# Substitutions in a nanobody against a DUF1653 domain protein

The target is a DUF1653 domain-containing protein from Halodesulfovibrio.

Target sequence: MYYRHFKGKFYQTVAEALDTTTEEVVVIYRTLYASDHVWFTRPAAEFYGEKELADGTHVKRFAPVEKDQLPHEVQEYLKKHPVQGFL

Starting nanobody, numbered sequentially rather than by an antibody scheme: QVQLQESGGGLVQAGGSLRLSCTTSGRTSNIDEYSWFRQAPGEEREFVGAILVVSDYTYYADSVKGRFTISRDNAKNTFYLQMNSLKTEDTAVYYCAAKESSYDDDPDDPSYWGQGTQVTVSS

Co-folded model of the target and the binder:
């Protein structure tokens, strides 16, 4: 599953896990751009939830995007950096 | 580090217009939002408006919607606050600010601040 963050960068979800300390489900996801860290987690409620901007408007924190609707540069990144290559 | 410098402040009549500029320099690659704030004497600093760097989406405080517009000129490393239909209650020191994030972080407060520029709206 591919997502656009409300700040405009792109990410891919790869799994869900239980955080044994908080007992919350977390989404495991990666950047679709070069970065110092690849793997990230967020509680599922935050990942699928909304962000309230300073003007009181609400936006999805991560909006789903179909693979073929990703920007060309992101599709090229996916070809060069498959999930198998990180694991 | 990021440096921000405001310019364009001054005295303007009510109903008039003024454009503020904020020139950016330094390591701006991790900046994902530029914003304007203002502070009148004896008051807390208040949000005016912001622009998201990647999408160019802009959003504004209710008190300025329809009157103020934020824009960017990437070639000049500058963003602007166009203020139209100015009111005496717009009198304040205006600050530009930048929010640095890593990855998908979204800190509540800007990471870098300008020195401020005075805007005075006379009746």
């Amino acid at each position: 599953m591919y997502y656009r963050h409300f700040k405009g960068k792109f990410y891919q979800t790869v799994a869900e896990a239980l955080d044994t300390t908080t007992e919350e489900v977390v989404v495991i996801y990666r950047t679709l751009y070069a970065s110092d860290h690849v793997w990230f987690t967020r509680p599922a409620a935050e990942f699928y939830g909304e962000k309230e901007l300073a003007d009181g408007t609400h936006v999805k924190r991560f909006a789903p995007v179909e693979k073929d609707q990703l920007p060309h540069e992101v599709q090229e990144y996916l070809k060069k950096h498959p999930v198998q290559g990180f694991l | 580090q990021v440096q921000l410098q405001e310019s364009g402040g001054g005295l303007v009549q009510a109903g008039g217009s003024l454009r503020l500029s904020c020139t950016t320099s330094g390591r701006t690659s991790n900046i994902d939002e530029y914003s304007w704030f203002r502070q009148a004497p004896g008051e807390e600093r208040e949000f005016v408006g912001a622009i998201l760097v990647v999408s160019d989406y802009t959003y504004y405080a209710d008190s300025v919607k329809g009157r103020f517009t934020i824009s960017r000129d990437n070639a000049k490393n500058t963003f602007y606050l166009q203020m139209n239909s100015l009111k005496t209650e717009d009198t304040a020191v205006y600050y530009c600010a930048a929010k640095e994030s890593s990855y998908d972080d979204d800190p509540d407060d800007p990471s870098y601040w300008g020195q401020g520029t005075q805007v005075t709206v006379s009746s």

All structures and binding outcomes here come from prediction, and none from measurement.

## Asparagine in place of Asp104

This change in the binder's CDR3 is predicted to hurt binding severely. In the starting design, which serves as the template, Asp104 forms a salt bridge with target Arg42, hydrogen-bonds to Tyr11 and Tyr29, and lies against His5 and Phe62. The mutant cannot be placed reliably on the target. Asparagine has nearly the same shape, so the missing charge is a likely cause.

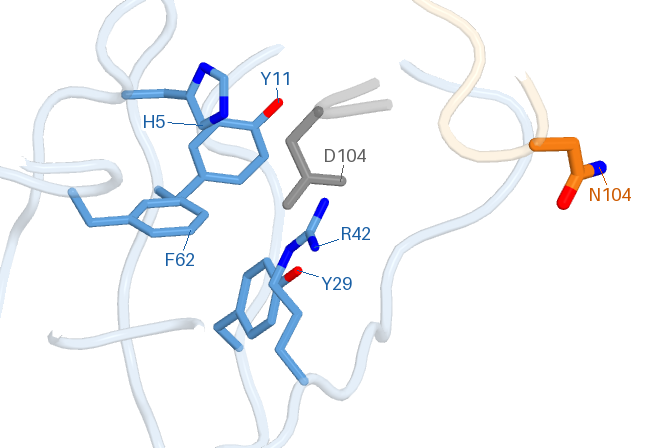
Asparagine (orange) in place of Asp104 (gray), overlaid on the template's pose, with target His5, Tyr11, Tyr29, Arg42 and Phe62 (blue). These views use one predicted model apiece and draw its polar contacts as dashes; the text goes by what most predictions agree on, which may be fewer bonds.

## Asparagine in place of Tyr59

Consider asparagine at this CDR2 position, which greatly worsens predicted binding. The template's Tyr59 rests on target Leu53, Ala54 and Asp55, whereas the mutant finds no convincing binding mode. A small polar amide probably cannot cover this partly nonpolar surface as a ring does.

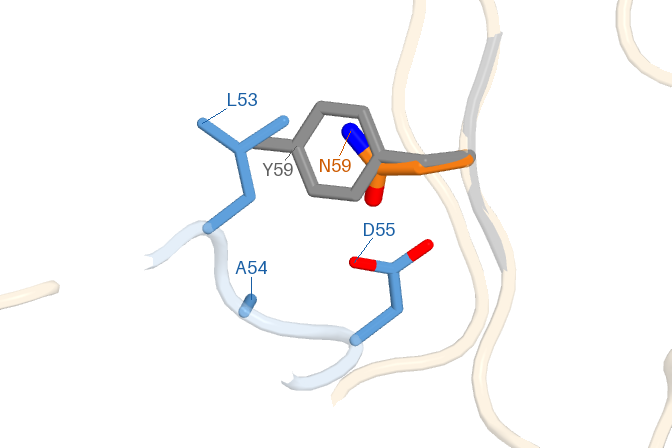
Asparagine in place of Tyr59, overlaid on the template's pose, with target Leu53, Ala54 and Asp55.

## Lysine in place of Tyr59

Lysine renders the modelled binder far less sticky toward the target. Although it could in principle pair with target Asp55, no dependable complex emerges. A flexible, charged chain seems a poor substitute for the flat face of tyrosine.

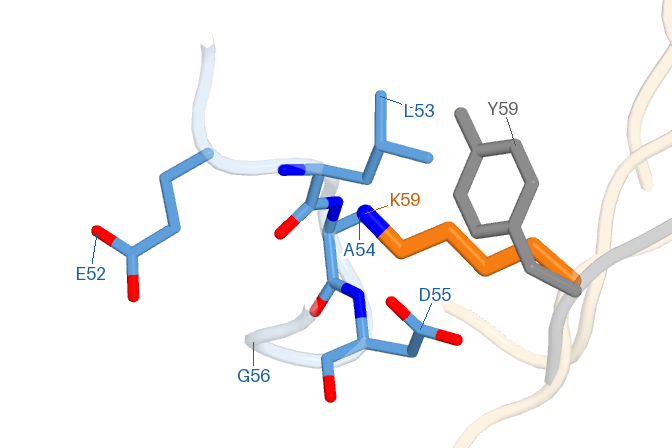
Lysine in place of Tyr59, overlaid on the template's pose, with target residues Glu52 to Gly56.

## Alanine in place of Ser55

This CDR2 substitution is predicted to help binding greatly. Ser55 has no persistent partner, but Ala55 sits against target Lys7 and forms a hydrogen bond with it, backbone to backbone. Removing a hydroxyl that prefers water may let the two main chains approach. This mutant becomes the template.

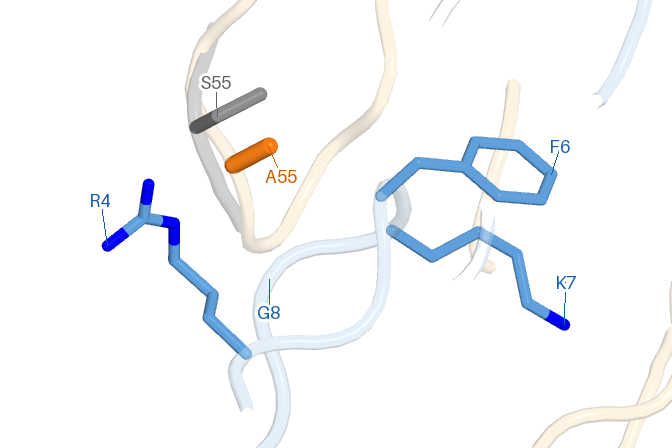
Alanine in place of Ser55, with target Arg4, Phe6, Lys7 and Gly8.

## Arginine in place of Tyr59

Consider arginine at position 59, which sharply worsens computed binding. The tyrosine's contacts with target Leu53, Ala54 and Asp55 give way to an uncertain placement of the whole binder. Arginine has a planar tip, but apparently cannot stand in for an uncharged aromatic ring.

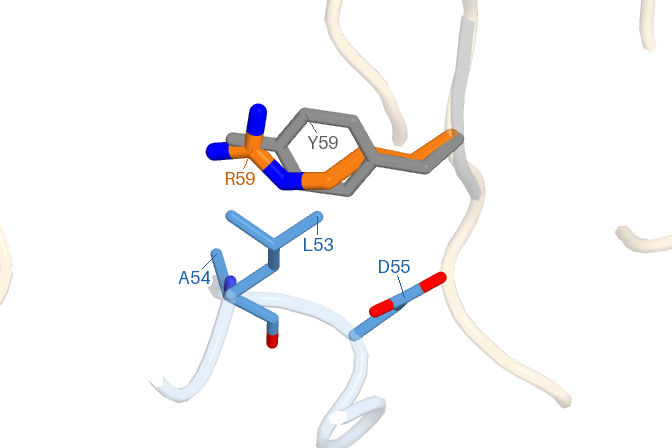
Arginine in place of Tyr59, overlaid on the template's pose, with target Leu53, Ala54 and Asp55.

## Glutamate in place of Ser101

Glutamate leaves the modelled binder about as sticky as before. Ser101 in CDR3 hydrogen-bonds to target Lys7, while Glu101 forms a salt bridge with Lys9. Nearby, binder Asp105 gains contact with target His5 and Phe6, and binder Tyr103 releases target Tyr11 and Ser35. Gains and losses appear to cancel, and the template keeps serine.

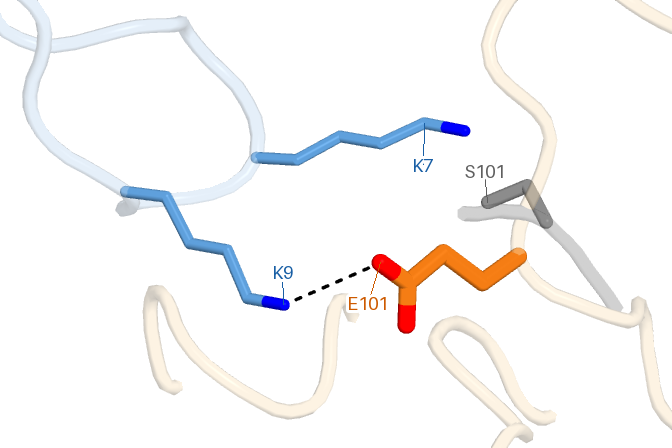
Glutamate in place of Ser101, with target Lys7 and Lys9.

## Glycine in place of Asp108

This CDR3 change is predicted to hurt binding. Asp108 only grazes target Lys51, and glycine makes no lasting contact. Elsewhere, binder Ser101 and Tyr103 lose hydrogen bonds to the target, although Asp105 gains contacts that include a salt bridge with target Arg42. The cost may come from a more flexible loop.

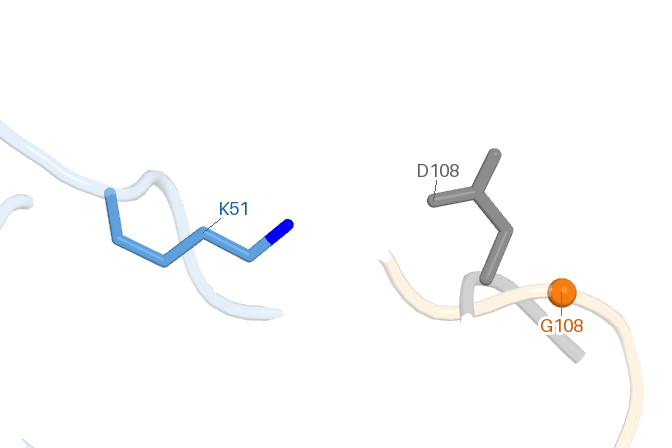
Glycine in place of Asp108, with target Lys51.

## Threonine in place of Asp108

Consider threonine at the same position, which tends to leave predicted binding alone. It too gives up the charge and the glancing contact with target Lys51, so neither seems essential. This supports backbone flexibility as the trouble with glycine. The template retains Asp108.

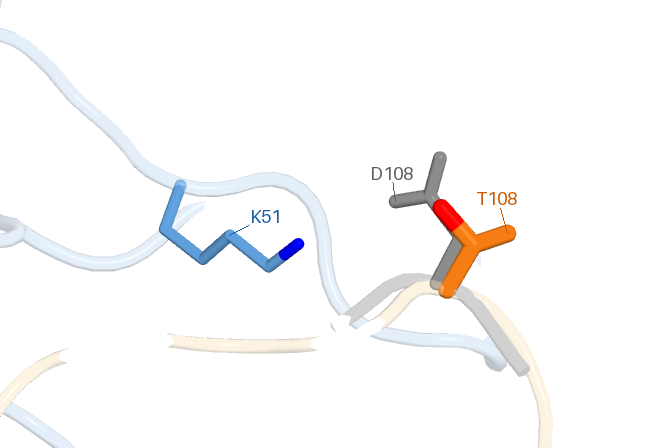
Threonine in place of Asp108, with target Lys51.

## Leucine in place of Asp104

Leucine renders the binder less sticky in the prediction. The template's aspartate hydrogen-bonds to target His5, Tyr11 and Tyr29 and pairs with Arg42, whereas leucine merely brushes Arg42. Binder Ser101, Tyr103 and Asp105 also lose hydrogen bonds, suggesting that a hydrocarbon at this polar site unsettles the surrounding loop.

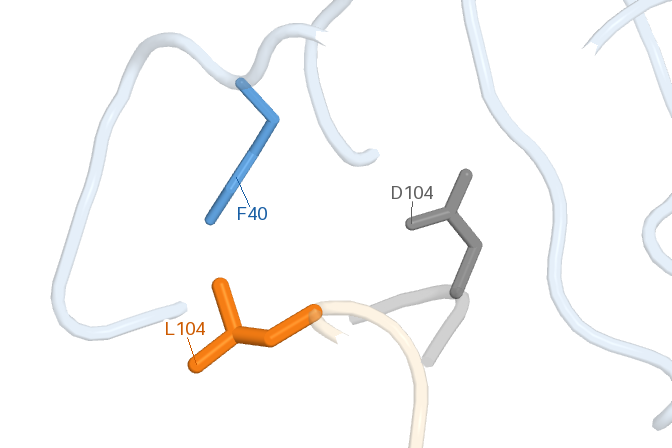
Leucine in place of Asp104, with the template overlaid on the mutant's pose and target Phe40 drawn.

## Valine in place of Leu52

This CDR2 substitution is predicted to hurt binding badly. In the current template Leu52 lies against target Phe6, while valine contacts Lys7 instead. Both side chains are hydrophobic, but the shorter valine probably lacks the reach to meet the aromatic residue.

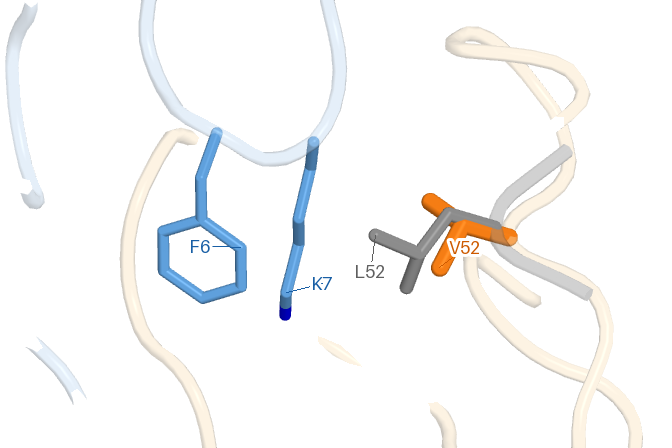
Valine in place of Leu52, with target Phe6 and Lys7.

## Lysine in place of Asp104

Consider this charge reversal, which worsens predicted binding. Lys104 holds none of the aspartate's contacts, plausibly because target Arg42 repels it. Binder Asp105 picks up salt bridges with target Arg42 and Arg61, but binder Ser101 and Tyr103 lose hydrogen bonds, and the compensation seems incomplete.

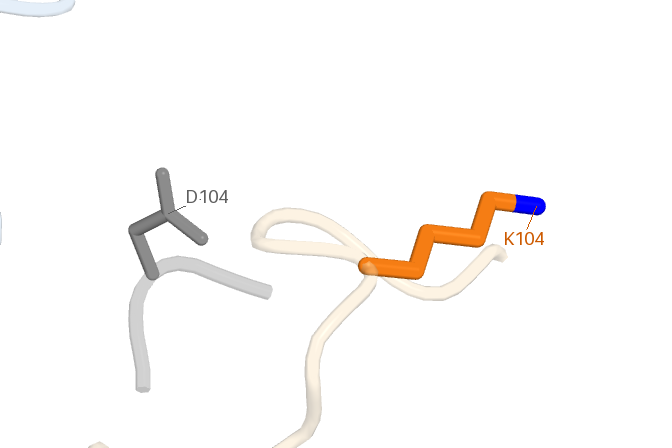
Lysine in place of Asp104, with the template overlaid on the mutant's pose and no target residue near enough to draw.

## Phenylalanine in place of Tyr59

Phenylalanine makes the modelled binder neither appreciably more nor less sticky. It covers target Leu53, Ala54 and Asp55 just as tyrosine does. Set beside asparagine, lysine and arginine, this suggests that the ring matters and the hydroxyl is dispensable. Tyrosine stays in the template.

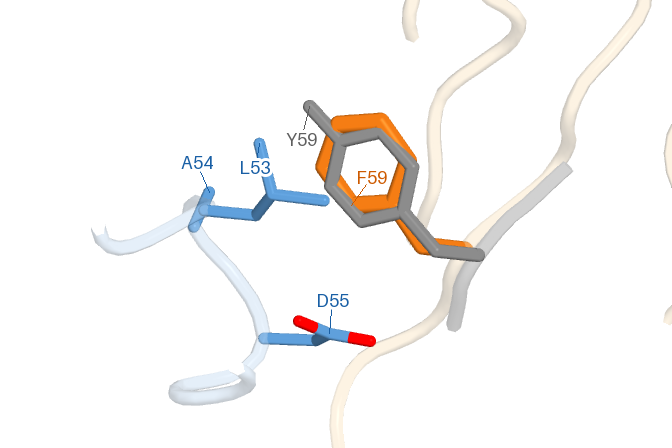
Phenylalanine in place of Tyr59, with target Leu53, Ala54 and Asp55.

## Tyrosine in place of Ala55

This change is predicted to hurt binding severely. Alanine allows a main-chain hydrogen bond with target Lys7, but with tyrosine no reliable complex is found. So close an approach probably leaves no room for a large ring.

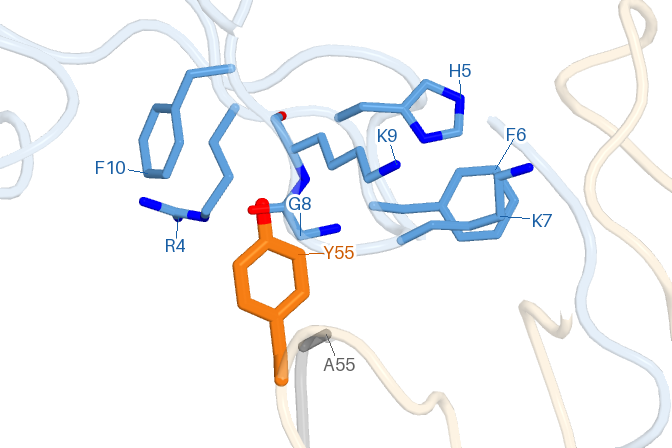
Tyrosine in place of Ala55, overlaid on the template's pose, with target residues Arg4 to Phe10.

## Aspartate in place of Tyr103

Consider aspartate at this CDR3 position, which makes computed binding much worse. Tyr103 lies against target Ser35, His37 and Phe40 and has a backbone hydrogen bond with Tyr11. Aspartate hydrogen-bonds to Ser35 and still meets Phe40, but loses His37 and Tyr11, while binder Asp104 loses its packing against target His5 and Phe62. The broad ring may help seat this part of the loop.

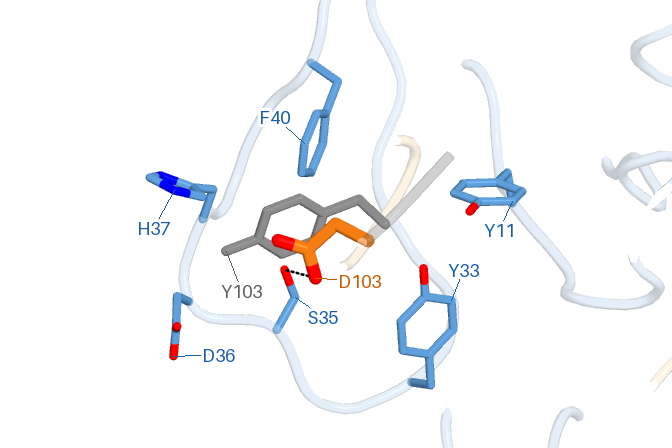
Aspartate in place of Tyr103, with target Tyr11, Tyr33, Ser35, Asp36, His37 and Phe40.

## Aspartate in place of Leu52

Aspartate here renders the modelled binder far less sticky. Leucine's contact with target Phe6 gives way to a complex with no well-defined arrangement. Together with the valine mutant, this suggests that the position needs both length and nonpolar character.

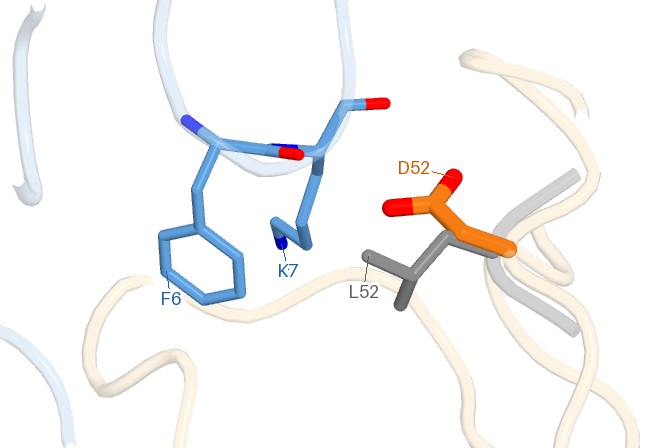
Aspartate in place of Leu52, overlaid on the template's pose, with target Phe6 and Lys7.

## Asparagine in place of Pro107

This CDR3 substitution is predicted to help binding. Neither residue is in steady contact with the target, so the effect appears indirect. Binder Lys65 gains a salt bridge with target Asp55, and binder Asp105 a hydrogen bond to target His5. Against that, binder Ser101 and Tyr103 lose hydrogen bonds, and binder Lys99 approaches the like charge of target Lys7. Removing proline may let the loop settle differently, though the contacts alone do not explain the net gain. This mutant becomes the template.

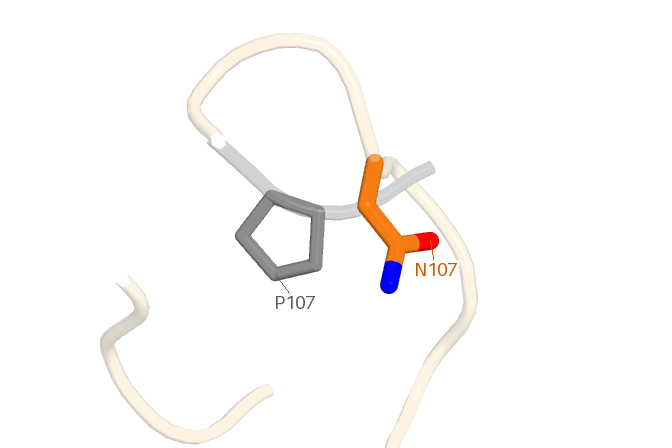
Asparagine in place of Pro107, with no target residue near enough to draw.

## Aspartate in place of Ser111

Consider aspartate near the end of CDR3, which tends to leave predicted binding unchanged. Neither residue engages the target. Binder Lys99 no longer sits close to target Lys7, but this brings no evident benefit, and the template keeps serine.

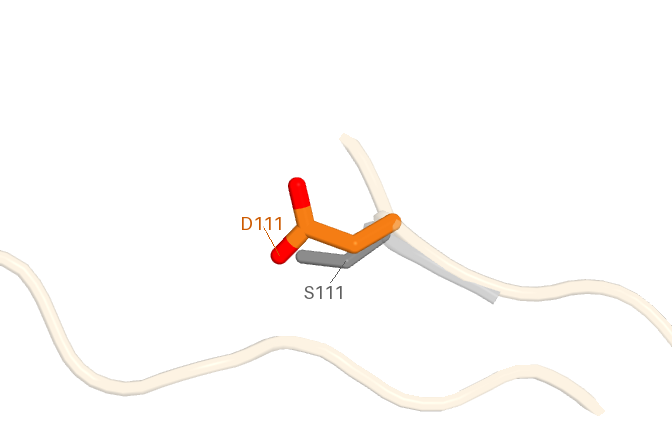
Aspartate in place of Ser111, with no target residue near enough to draw.

## The resulting design and the target's preferences

The best design carries alanine in place of Ser55 and asparagine in place of Pro107. It is predicted to bind far better than the start, with moderate confidence in the modelled interface.

Final sequence: QVQLQESGGGLVQAGGSLRLSCTTSGRTSNIDEYSWFRQAPGEEREFVGAILVVADYTYYADSVKGRFTISRDNAKNTFYLQMNSLKTEDTAVYYCAAKESSYDDDNDDPSYWGQGTQVTVSS

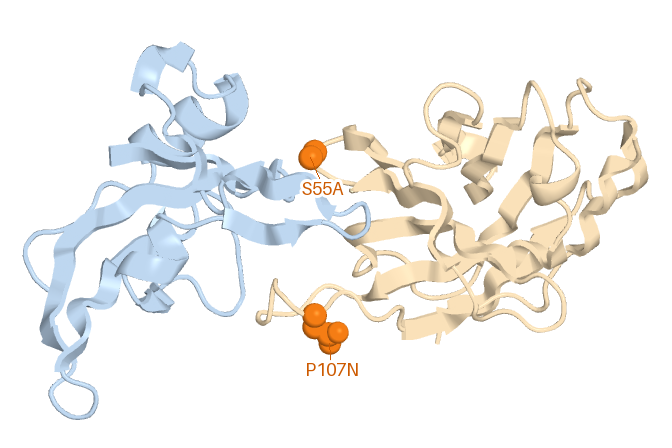
The whole final complex, with the target pale blue, the binder pale orange, and the side chains of Ala55 and Asn107 as orange spheres.

In CDR2, the predictions favor a close fit: leucine at 52 to reach target Phe6, a small nonpolar alanine at 55 against target Lys7, and tyrosine or phenylalanine at 59 over target Leu53 to Asp55. Binder Asp32 and Lys65 add salt bridges with target Lys7 and Asp55, respectively.

In CDR3, they favor tyrosine at 103 against target Phe40, followed by acidic residues facing target Arg42, Lys51 and Arg61. Aspartate is preferred to every alternative tried at 104, although those comparisons precede Asn107. In the final model Asp104 has no steady contact, and Asp105, Asp106 and Asp108 supply the loop's salt bridges. Asparagine is favored over proline at 107, while glutamate at 101, threonine at 108 and aspartate at 111 are tolerated.

The predictions argue against shortening Leu52, adding a bulky ring at 55, removing the ring at 59 or 103, neutralizing or reversing the charge at 104, and placing glycine at 108.